Student: How can a binder cover a greasy patch while satisfying the charged side chains and exposed backbone around it? That is the problem at this site on large ribosomal subunit protein uL23.

The target sequence is: MSQKKEDPSPTFRRPKTLLLRRQPKYPRKSAPRRNKLDHYAIIKFPLTTESAVKKIEDNITLVFIVDVKVNKHQIKQAVKKLYDIDVAKVNTLIRPDGEKKAYVRLAPDYDALDVANKIGII

The starting minibinder, with 75 residues, is: PHLPPPEEMMRIIVIILLYRELRRMFKAGEDKRRIIRIIRKVIRRLEIELKTAYNPAMYNYLLRKYRRLLRRVEA

The predicted pose of the binder on its target:
Amino acid sequence: MSQKKEDPSPTFRRPKTLLLRRQPKYPRKSAPRRNKLDHYAIIKFPLTTESAVKKIEDNITLVFIVDVKVNKHQIKQAVKKLYDIDVAKVNTLIRPDGEKKAYVRLAPDYDALDVANKIGII
Amino acid sequence: PHLPPPEEMMRIIVIILLYRELRRMFKAGEDKRRIIRIIRKVIRRLEIELKTAYNPAMYNYLLRKYRRLLRRVEA
């Protein structure tokens, strides 16, 4: 029965650094971020209530119901991509019922006559 | 598929922006005949698209606003 110190562990607790040495440093996946967020998934639907339409008319501001988890930057990009419009800024509000509303102000430098002509309204 | 079509929403946005511009043109004293022609084209477009609109309430609202503007410009 060998009573030698064949266990030269100076620390009775596990050294944490042991795990660090095992792992190669890890950015080997330039995997896409966890992007569950299509532009449609970010924006659930526009509000078309009378007050929402008035915000468009008065301040060029669209009102959307959006995913609670998204931030202003994601909303801005989603609206730009989905509707091909320039966004000046986004404000958000979380309602007590858990819905997130987004107030998206459009850039005011559009030429309304030109855009209407291009999309065939006039 | 039961989300509002992006194209319909874009057309609605442009129609509202155009309404604002037409009012500005009228207040600035620009050519009334041209303003009337544009308003009438928009009204015809709205009436046609109302038949298949995902959001007919919005189209009816815009029709009312444009018809009121037409009356003011023609007066």
């Amino acid at each position: 029965m060998s009573q030698k110190k064949e266990d030269p562990s100076p620390t009775f607790r596990r050294p944490k650094t042991l795990l660090l040495r095992r792992q190669p440093k890890y950015p080997r996946k330039s995997a896409p971020r966890r992007n569950k967020l299509d532009h449609y998934a970010i924006i659930k639907f526009p509000l078309t209530t009378e007050s929402a339409v008035k915000k468009i008319e008065d301040n060029i501001t669209l009102v959307f119901i959006v995913d609670v988890k998204v931030n202003k930057h994601q909303i801005k990009q989603a609206v730009k991509k989905l509707y091909d419009i320039d966004v000046a800024k986004v404000n958000t509000l979380i309602r007590p019922d858990g819905e997130k509303k987004a107030y998206v102000r459009l850039a005011p430098d559009y030429d309304a006559l030109d855009v209407a002509n291009k999309i065939g309204i006039i | 598929p039961h989300l509002p079509p992006p194209e319909e929403m874009m057309r609605i946005i442009v129609i509202i922006l155009l309404y604002r511009e037409l009012r500005r043109m009228f207040k600035a004293g620009e050519d009334k005949r041209r303003i009337i022609r544009i308003i009438r084209k928009v009204i015809r477009r709205l009436e046609i698209e109302l038949k298949t609109a995902y959001n007919p309430a919005m189209y009816n609202y815009l029709l009312r606003k444009y018809r009121r503007l037409l009356r003011r410009v023609e007066a």

Tutor: We can compare each variant with the baseline, the best design so far. All structures and outcomes here are computed predictions, with no experimental testing behind them.

Student: What does M to A at position 9, in the binder's first helix, do?

Tutor: The modelled interface improves greatly. Methionine lies against target P46 and Y83, while alanine keeps only P46. Its neighbours adjust: binder M10 trades target I85 for Y83, binder I12 reaches target T48, and binder I13 reaches target P46. The smaller side chain probably lets the helix settle better. A9 enters the baseline.

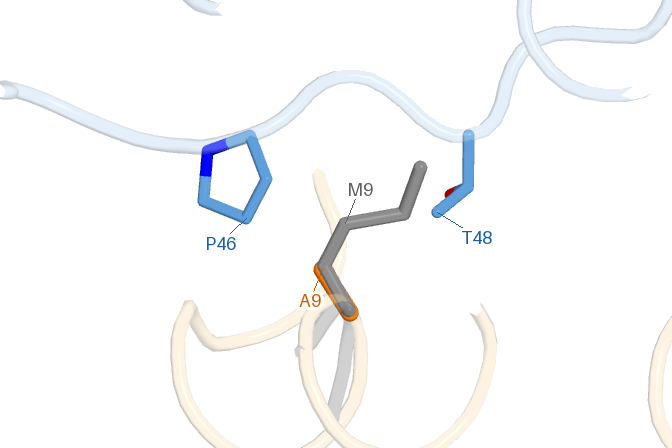
M to A at position 9 beside target P46 and T48, with the old side chain gray, the new one orange and target residues blue. Here and below, any dashes link polar atoms that lie close in one sampled model; some don't hold up in repeat predictions, and the text doesn't count them.

Student: And R to L at position 45, in the second helix?

Tutor: It ranks about the same, so the baseline stays. Leucine still touches target I121 but cannot make arginine's hydrogen bond to the backbone of target G120. That bond seems to contribute little.

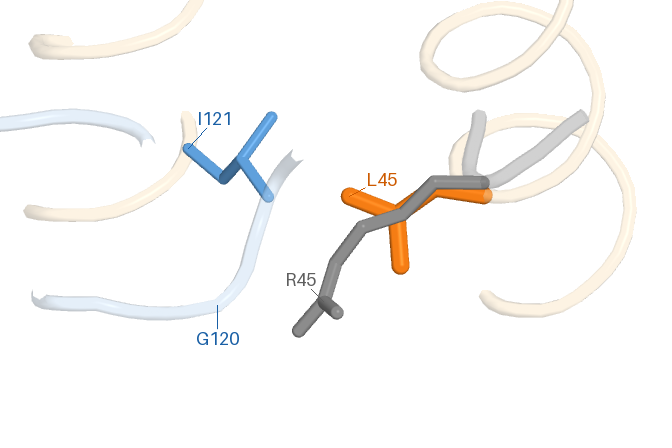
R to L at position 45, with target G120 and I121.

Student: What about A to L at position 9?

Tutor: This variant ranks far lower. Leucine meets target Y83 instead of P46, and binder I12 and I13 lose their contacts with target T48 and P46, respectively. A salt bridge appears between binder R23 and target E57, but the added bulk seems to undo the fit that alanine allows.

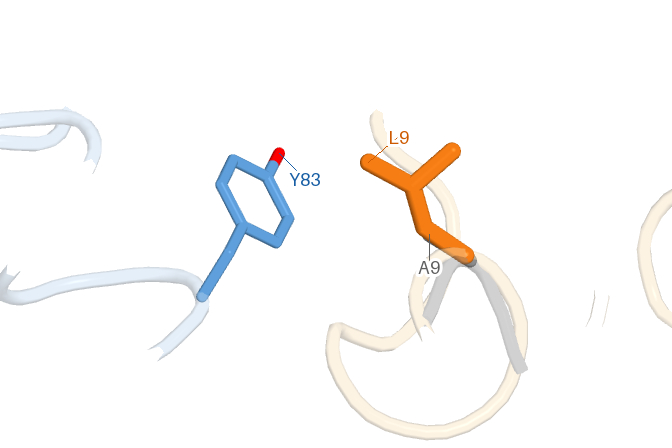
A to L at position 9, with target Y83.

Student: Suppose we combine A to I at position 9, L to F at position 18 and Y to W at position 61.

Tutor: The modelled interface deteriorates sharply. Isoleucine keeps target P46, and phenylalanine spreads from target L113 onto A112, A116, I121 and I122. In the third helix, tryptophan touches target V53 but gives up tyrosine's hydrogen bond to target E57. Bulk at position 9 is again a suspect, though the three effects cannot be separated.

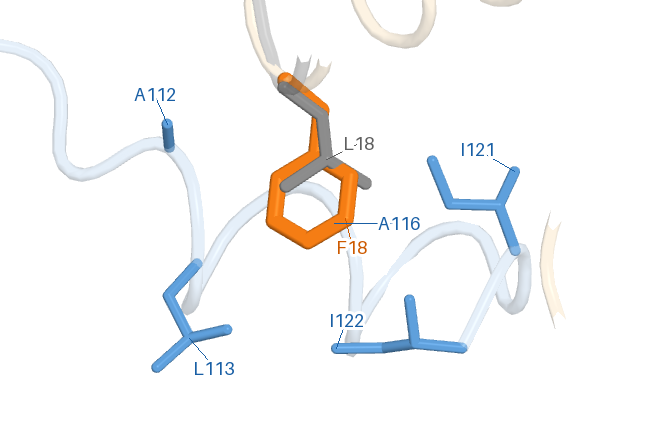
L to F at position 18, with target A112, L113, A116, I121 and I122.

Student: How does M to Y at position 10 fare?

Tutor: The ranking hardly moves, and methionine stays. Tyrosine preserves the contact with target Y83 and adds I119. There appears to be room for a ring here, with no clear reward for filling it.

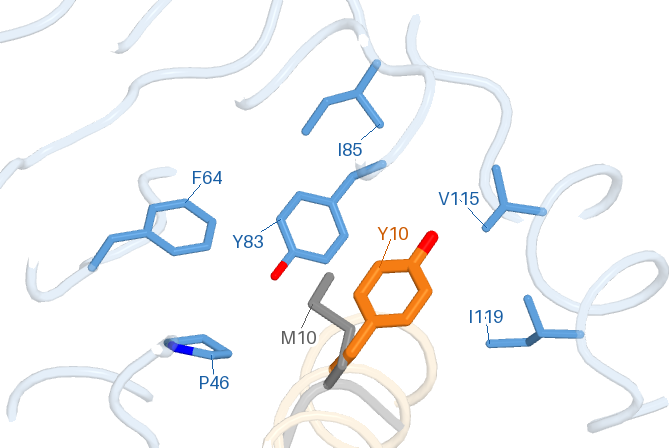
M to Y at position 10, with target residues including Y83 and I119.

Student: What of A to G at position 9, M to A at position 10 and I to L at position 13?

Tutor: That is expected to be a much weaker binder. Glycine only grazes target P46, while alanine retains target Y83. Leucine keeps target P46 and L62 but exchanges T48 and I56 for F64 and Y83. Glycine may loosen the helix, or leucine's different branching may fit poorly; neither is tested alone.

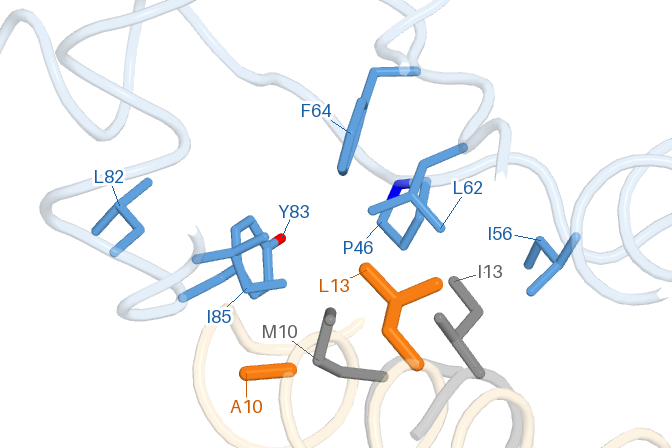
I to L at position 13 and M to A at position 10, with target residues including P46, L62, F64 and Y83.

Student: And R to I at position 11, I to F at position 13 and L to Y at position 18?

Tutor: Together they rank far lower. Position 11 remains marginal at the interface, and tyrosine adds target A112 and I122 to L113. Phenylalanine gains target F64 but loses T48, as leucine does at position 13. Both variants also lose binder Y61's hydrogen bond to target E57. This hints that binder I13 is worth preserving, without isolating it.

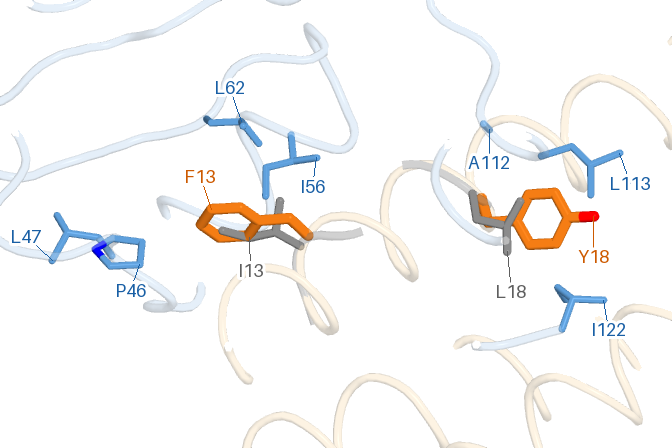
I to F at position 13 and L to Y at position 18, with target residues including P46, L62, L113 and I122.

Student: What happens with I to L at position 12 and L to H at position 17?

Tutor: The modelled interface deteriorates badly, and the binder shifts on the target. Position 12 moves from target T48 to F45. Histidine hydrogen-bonds to target Y110 and keeps L106, but trades I56 for I60. Binder I13 also loses target P46, T48 and I56. A polar ring may suit this greasy patch poorly, although either substitution could drive the shift.

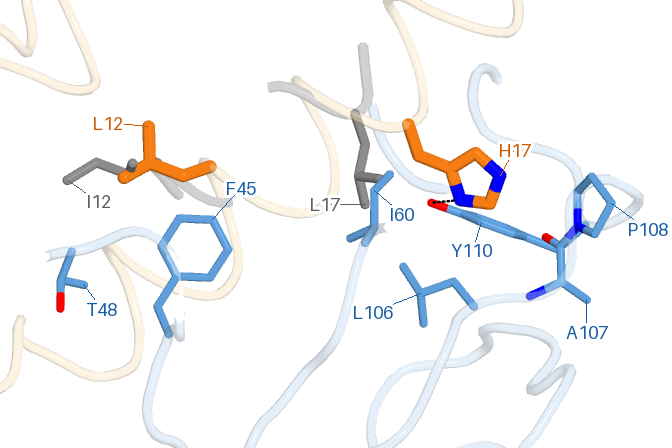
L to H at position 17 and I to L at position 12, with target residues including F45, T48, L106 and Y110.

Student: How about I to A at position 16 with R to Q at position 45?

Tutor: This pair ranks higher, and both join the baseline. Alanine keeps target I56 and releases V53, while glutamine keeps target I121 without the bond to G120. Binder R11 and R20 gain hydrogen bonds to the backbone of target I119 and D58, respectively. Less bulk at position 16 may help seat the helix, but the credit belongs to the pair.

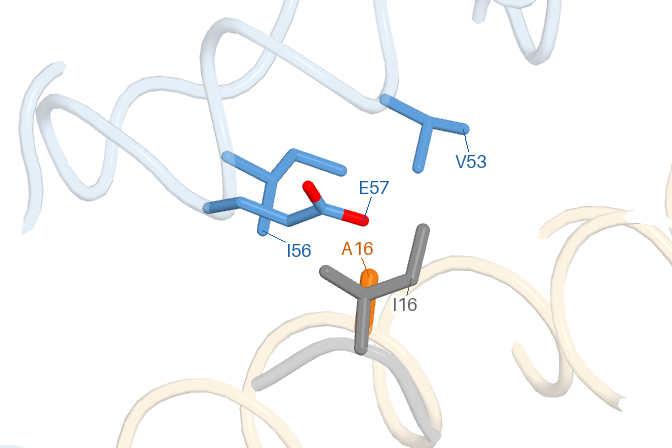
I to A at position 16, with target V53, I56 and E57.

Student: And I to K at position 38, in the second helix?

Tutor: The modelled interface is about as good as before, so isoleucine remains. It touches target L113 and I122, whereas lysine touches only L113. Lysine's long carbon chain may be an adequate stand-in.

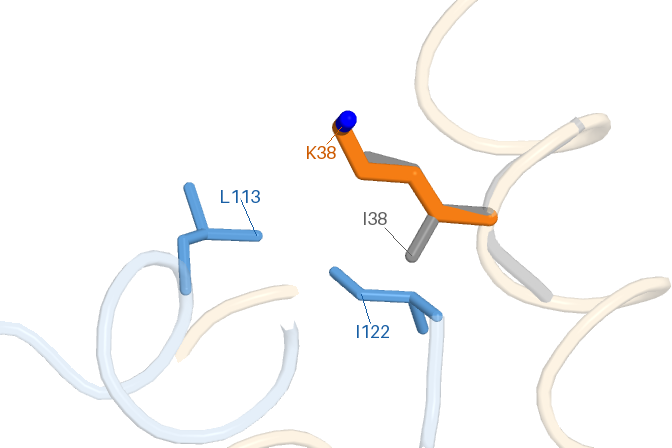
I to K at position 38, with target L113 and I122.

Student: What follows from R to K at position 11 and R to D at position 20?

Tutor: A much weaker binder is predicted. Lysine loses the hydrogen bond to the backbone of target I119. Aspartate loses those to the backbone of target E57 and D58, along with the I60 contact. It is short, cannot donate such bonds and brings negative charge toward acidic residues, making it the likelier cause, though both change together.

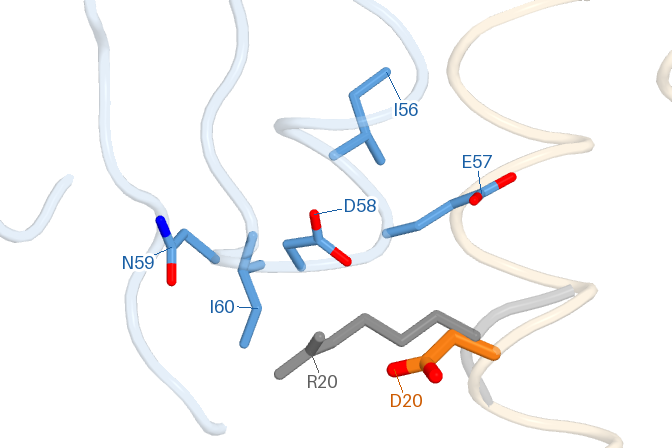
R to D at position 20, with target I56 through I60.

Student: What does I to Y at position 12 do alone?

Tutor: It ranks far lower. Tyrosine keeps the contact with target T48 and even adds a hydrogen bond to it, while binder V42 loses target I121. These contacts do not explain so large a drop.

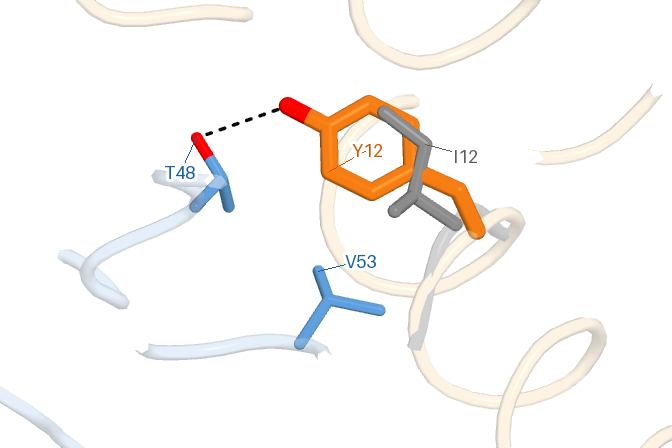
I to Y at position 12, with target T48 and V53.

Student: And L to G at position 18?

Tutor: The modelled interface deteriorates. Leucine rests against target L113, which glycine scarcely reaches. Binder L22 picks up that contact, but apparently cannot make up for the missing side chain or glycine's poor support of a helix.

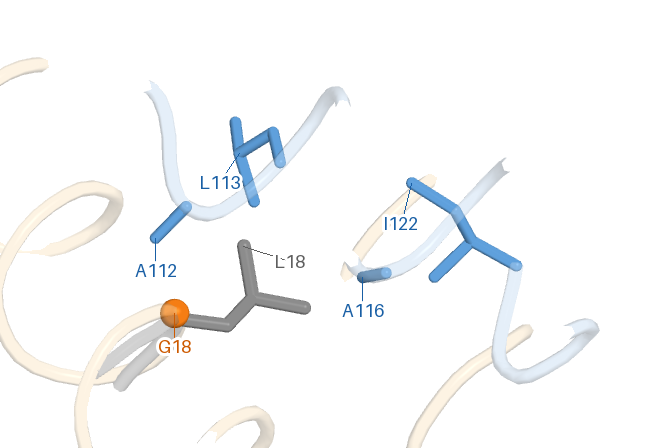
L to G at position 18, with target A112, L113, A116 and I122.

Student: Consider E to K at position 21 with Q to R at position 45.

Tutor: The variant ranks lower. Lysine leans on target L113, which glutamate only brushes, and arginine restores the backbone bond to target G120. Binder V42 loses target I121. The contacts leave the cause unclear, but that backbone bond again brings no evident advantage.

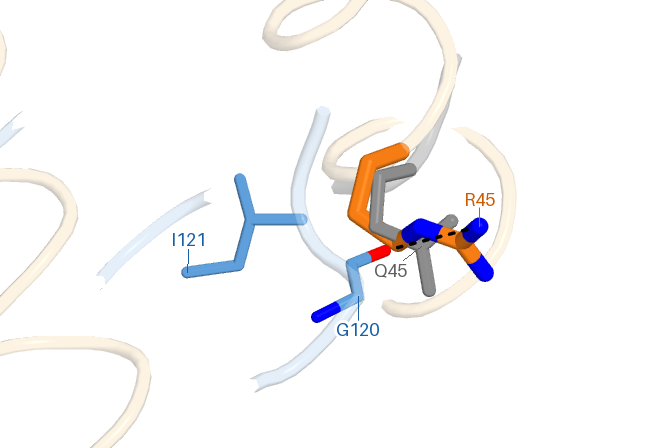
Q to R at position 45, with target G120 and I121.

Student: What about P to S at position 4, V to I at position 14 and E to Q at position 21?

Tutor: This is expected to be a stronger binder, and all three enter the baseline. Position 4, in a loop, makes no lasting contact either way. Isoleucine meets the same target residues as valine, V115, A116, I119 and I121, perhaps more snugly. Glutamine gains hydrogen bonds to target D111 and the backbone of A112 and L113. A neutral amide plausibly suits that acidic neighbour better than glutamate does, although its share is not isolated.

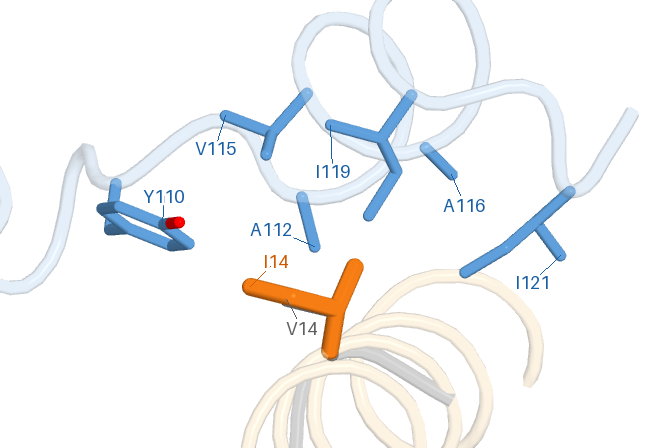
V to I at position 14, with target residues including V115, A116, I119 and I121.

Student: And R to L at position 11?

Tutor: It ranks level with the baseline, which keeps arginine. Leucine replaces the backbone bond to target I119 with a nonpolar contact to target I121, which binder I14 stops touching. The bond appears dispensable, further pointing to position 20 as the trouble in the lysine and aspartate variant.

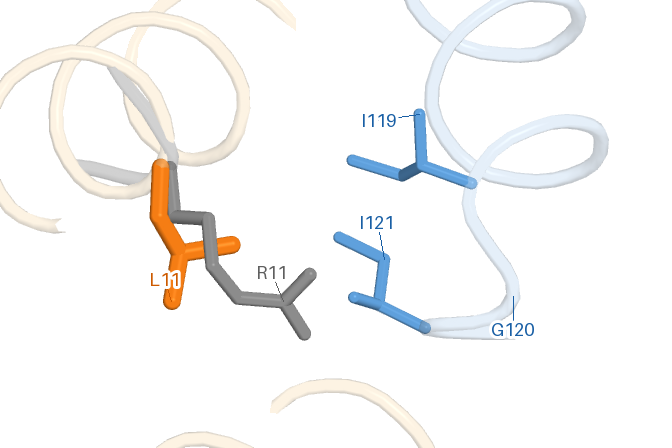
R to L at position 11, with target I119, G120 and I121.

Student: Which design comes out best overall?

Tutor: The one carrying S4, A9, I14, A16, Q21 and Q45. It ranks far above the start, and its interface is predicted with confidence.

Its sequence is: PHLSPPEEAMRIIIIALLYRQLRRMFKAGEDKRRIIRIIRKVIRQLEIELKTAYNPAMYNYLLRKYRRLLRRVEA

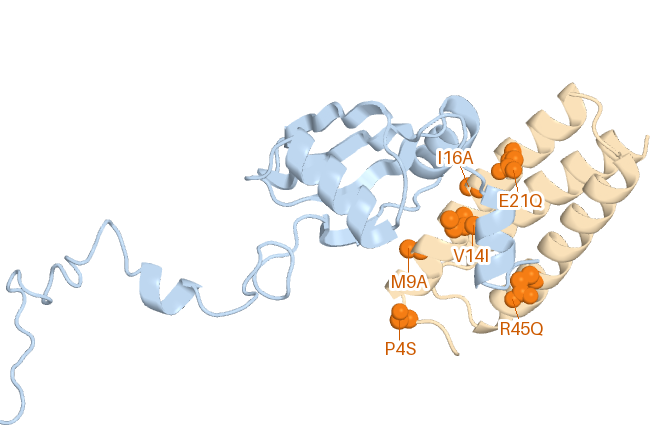
The final complex, with the target pale blue, the binder pale orange and side chains that differ from the start as orange spheres.

Student: So what does this target want from a binder?

Tutor: The predictions favor a helix with an aliphatic face: binder I12 and I13 around target T48 and P46, binder I14 against target V115, A116, I119 and I121, binder L17 on target I56, L106 and Y110, and binder L18 on target L113. Alanine at position 9 is the clearest single gain, and alanine also fits at 16.

Around that face, they favor hydrogen-bond donors: binder R20 for the backbone of target E57 and D58, and binder Q21 near target D111, though both are judged from combined substitutions. Binder Y61 and K65 also engage target E57, while positions 10, 11, 38 and 45 tolerate some change.

The predictions argue against bulk at 9, tyrosine at 12 and glycine at 18, and less certainly against reshaping 13 or placing histidine at 17 or an acid at 20. Added contacts seem to count for less than side chains that let the first helix sit well.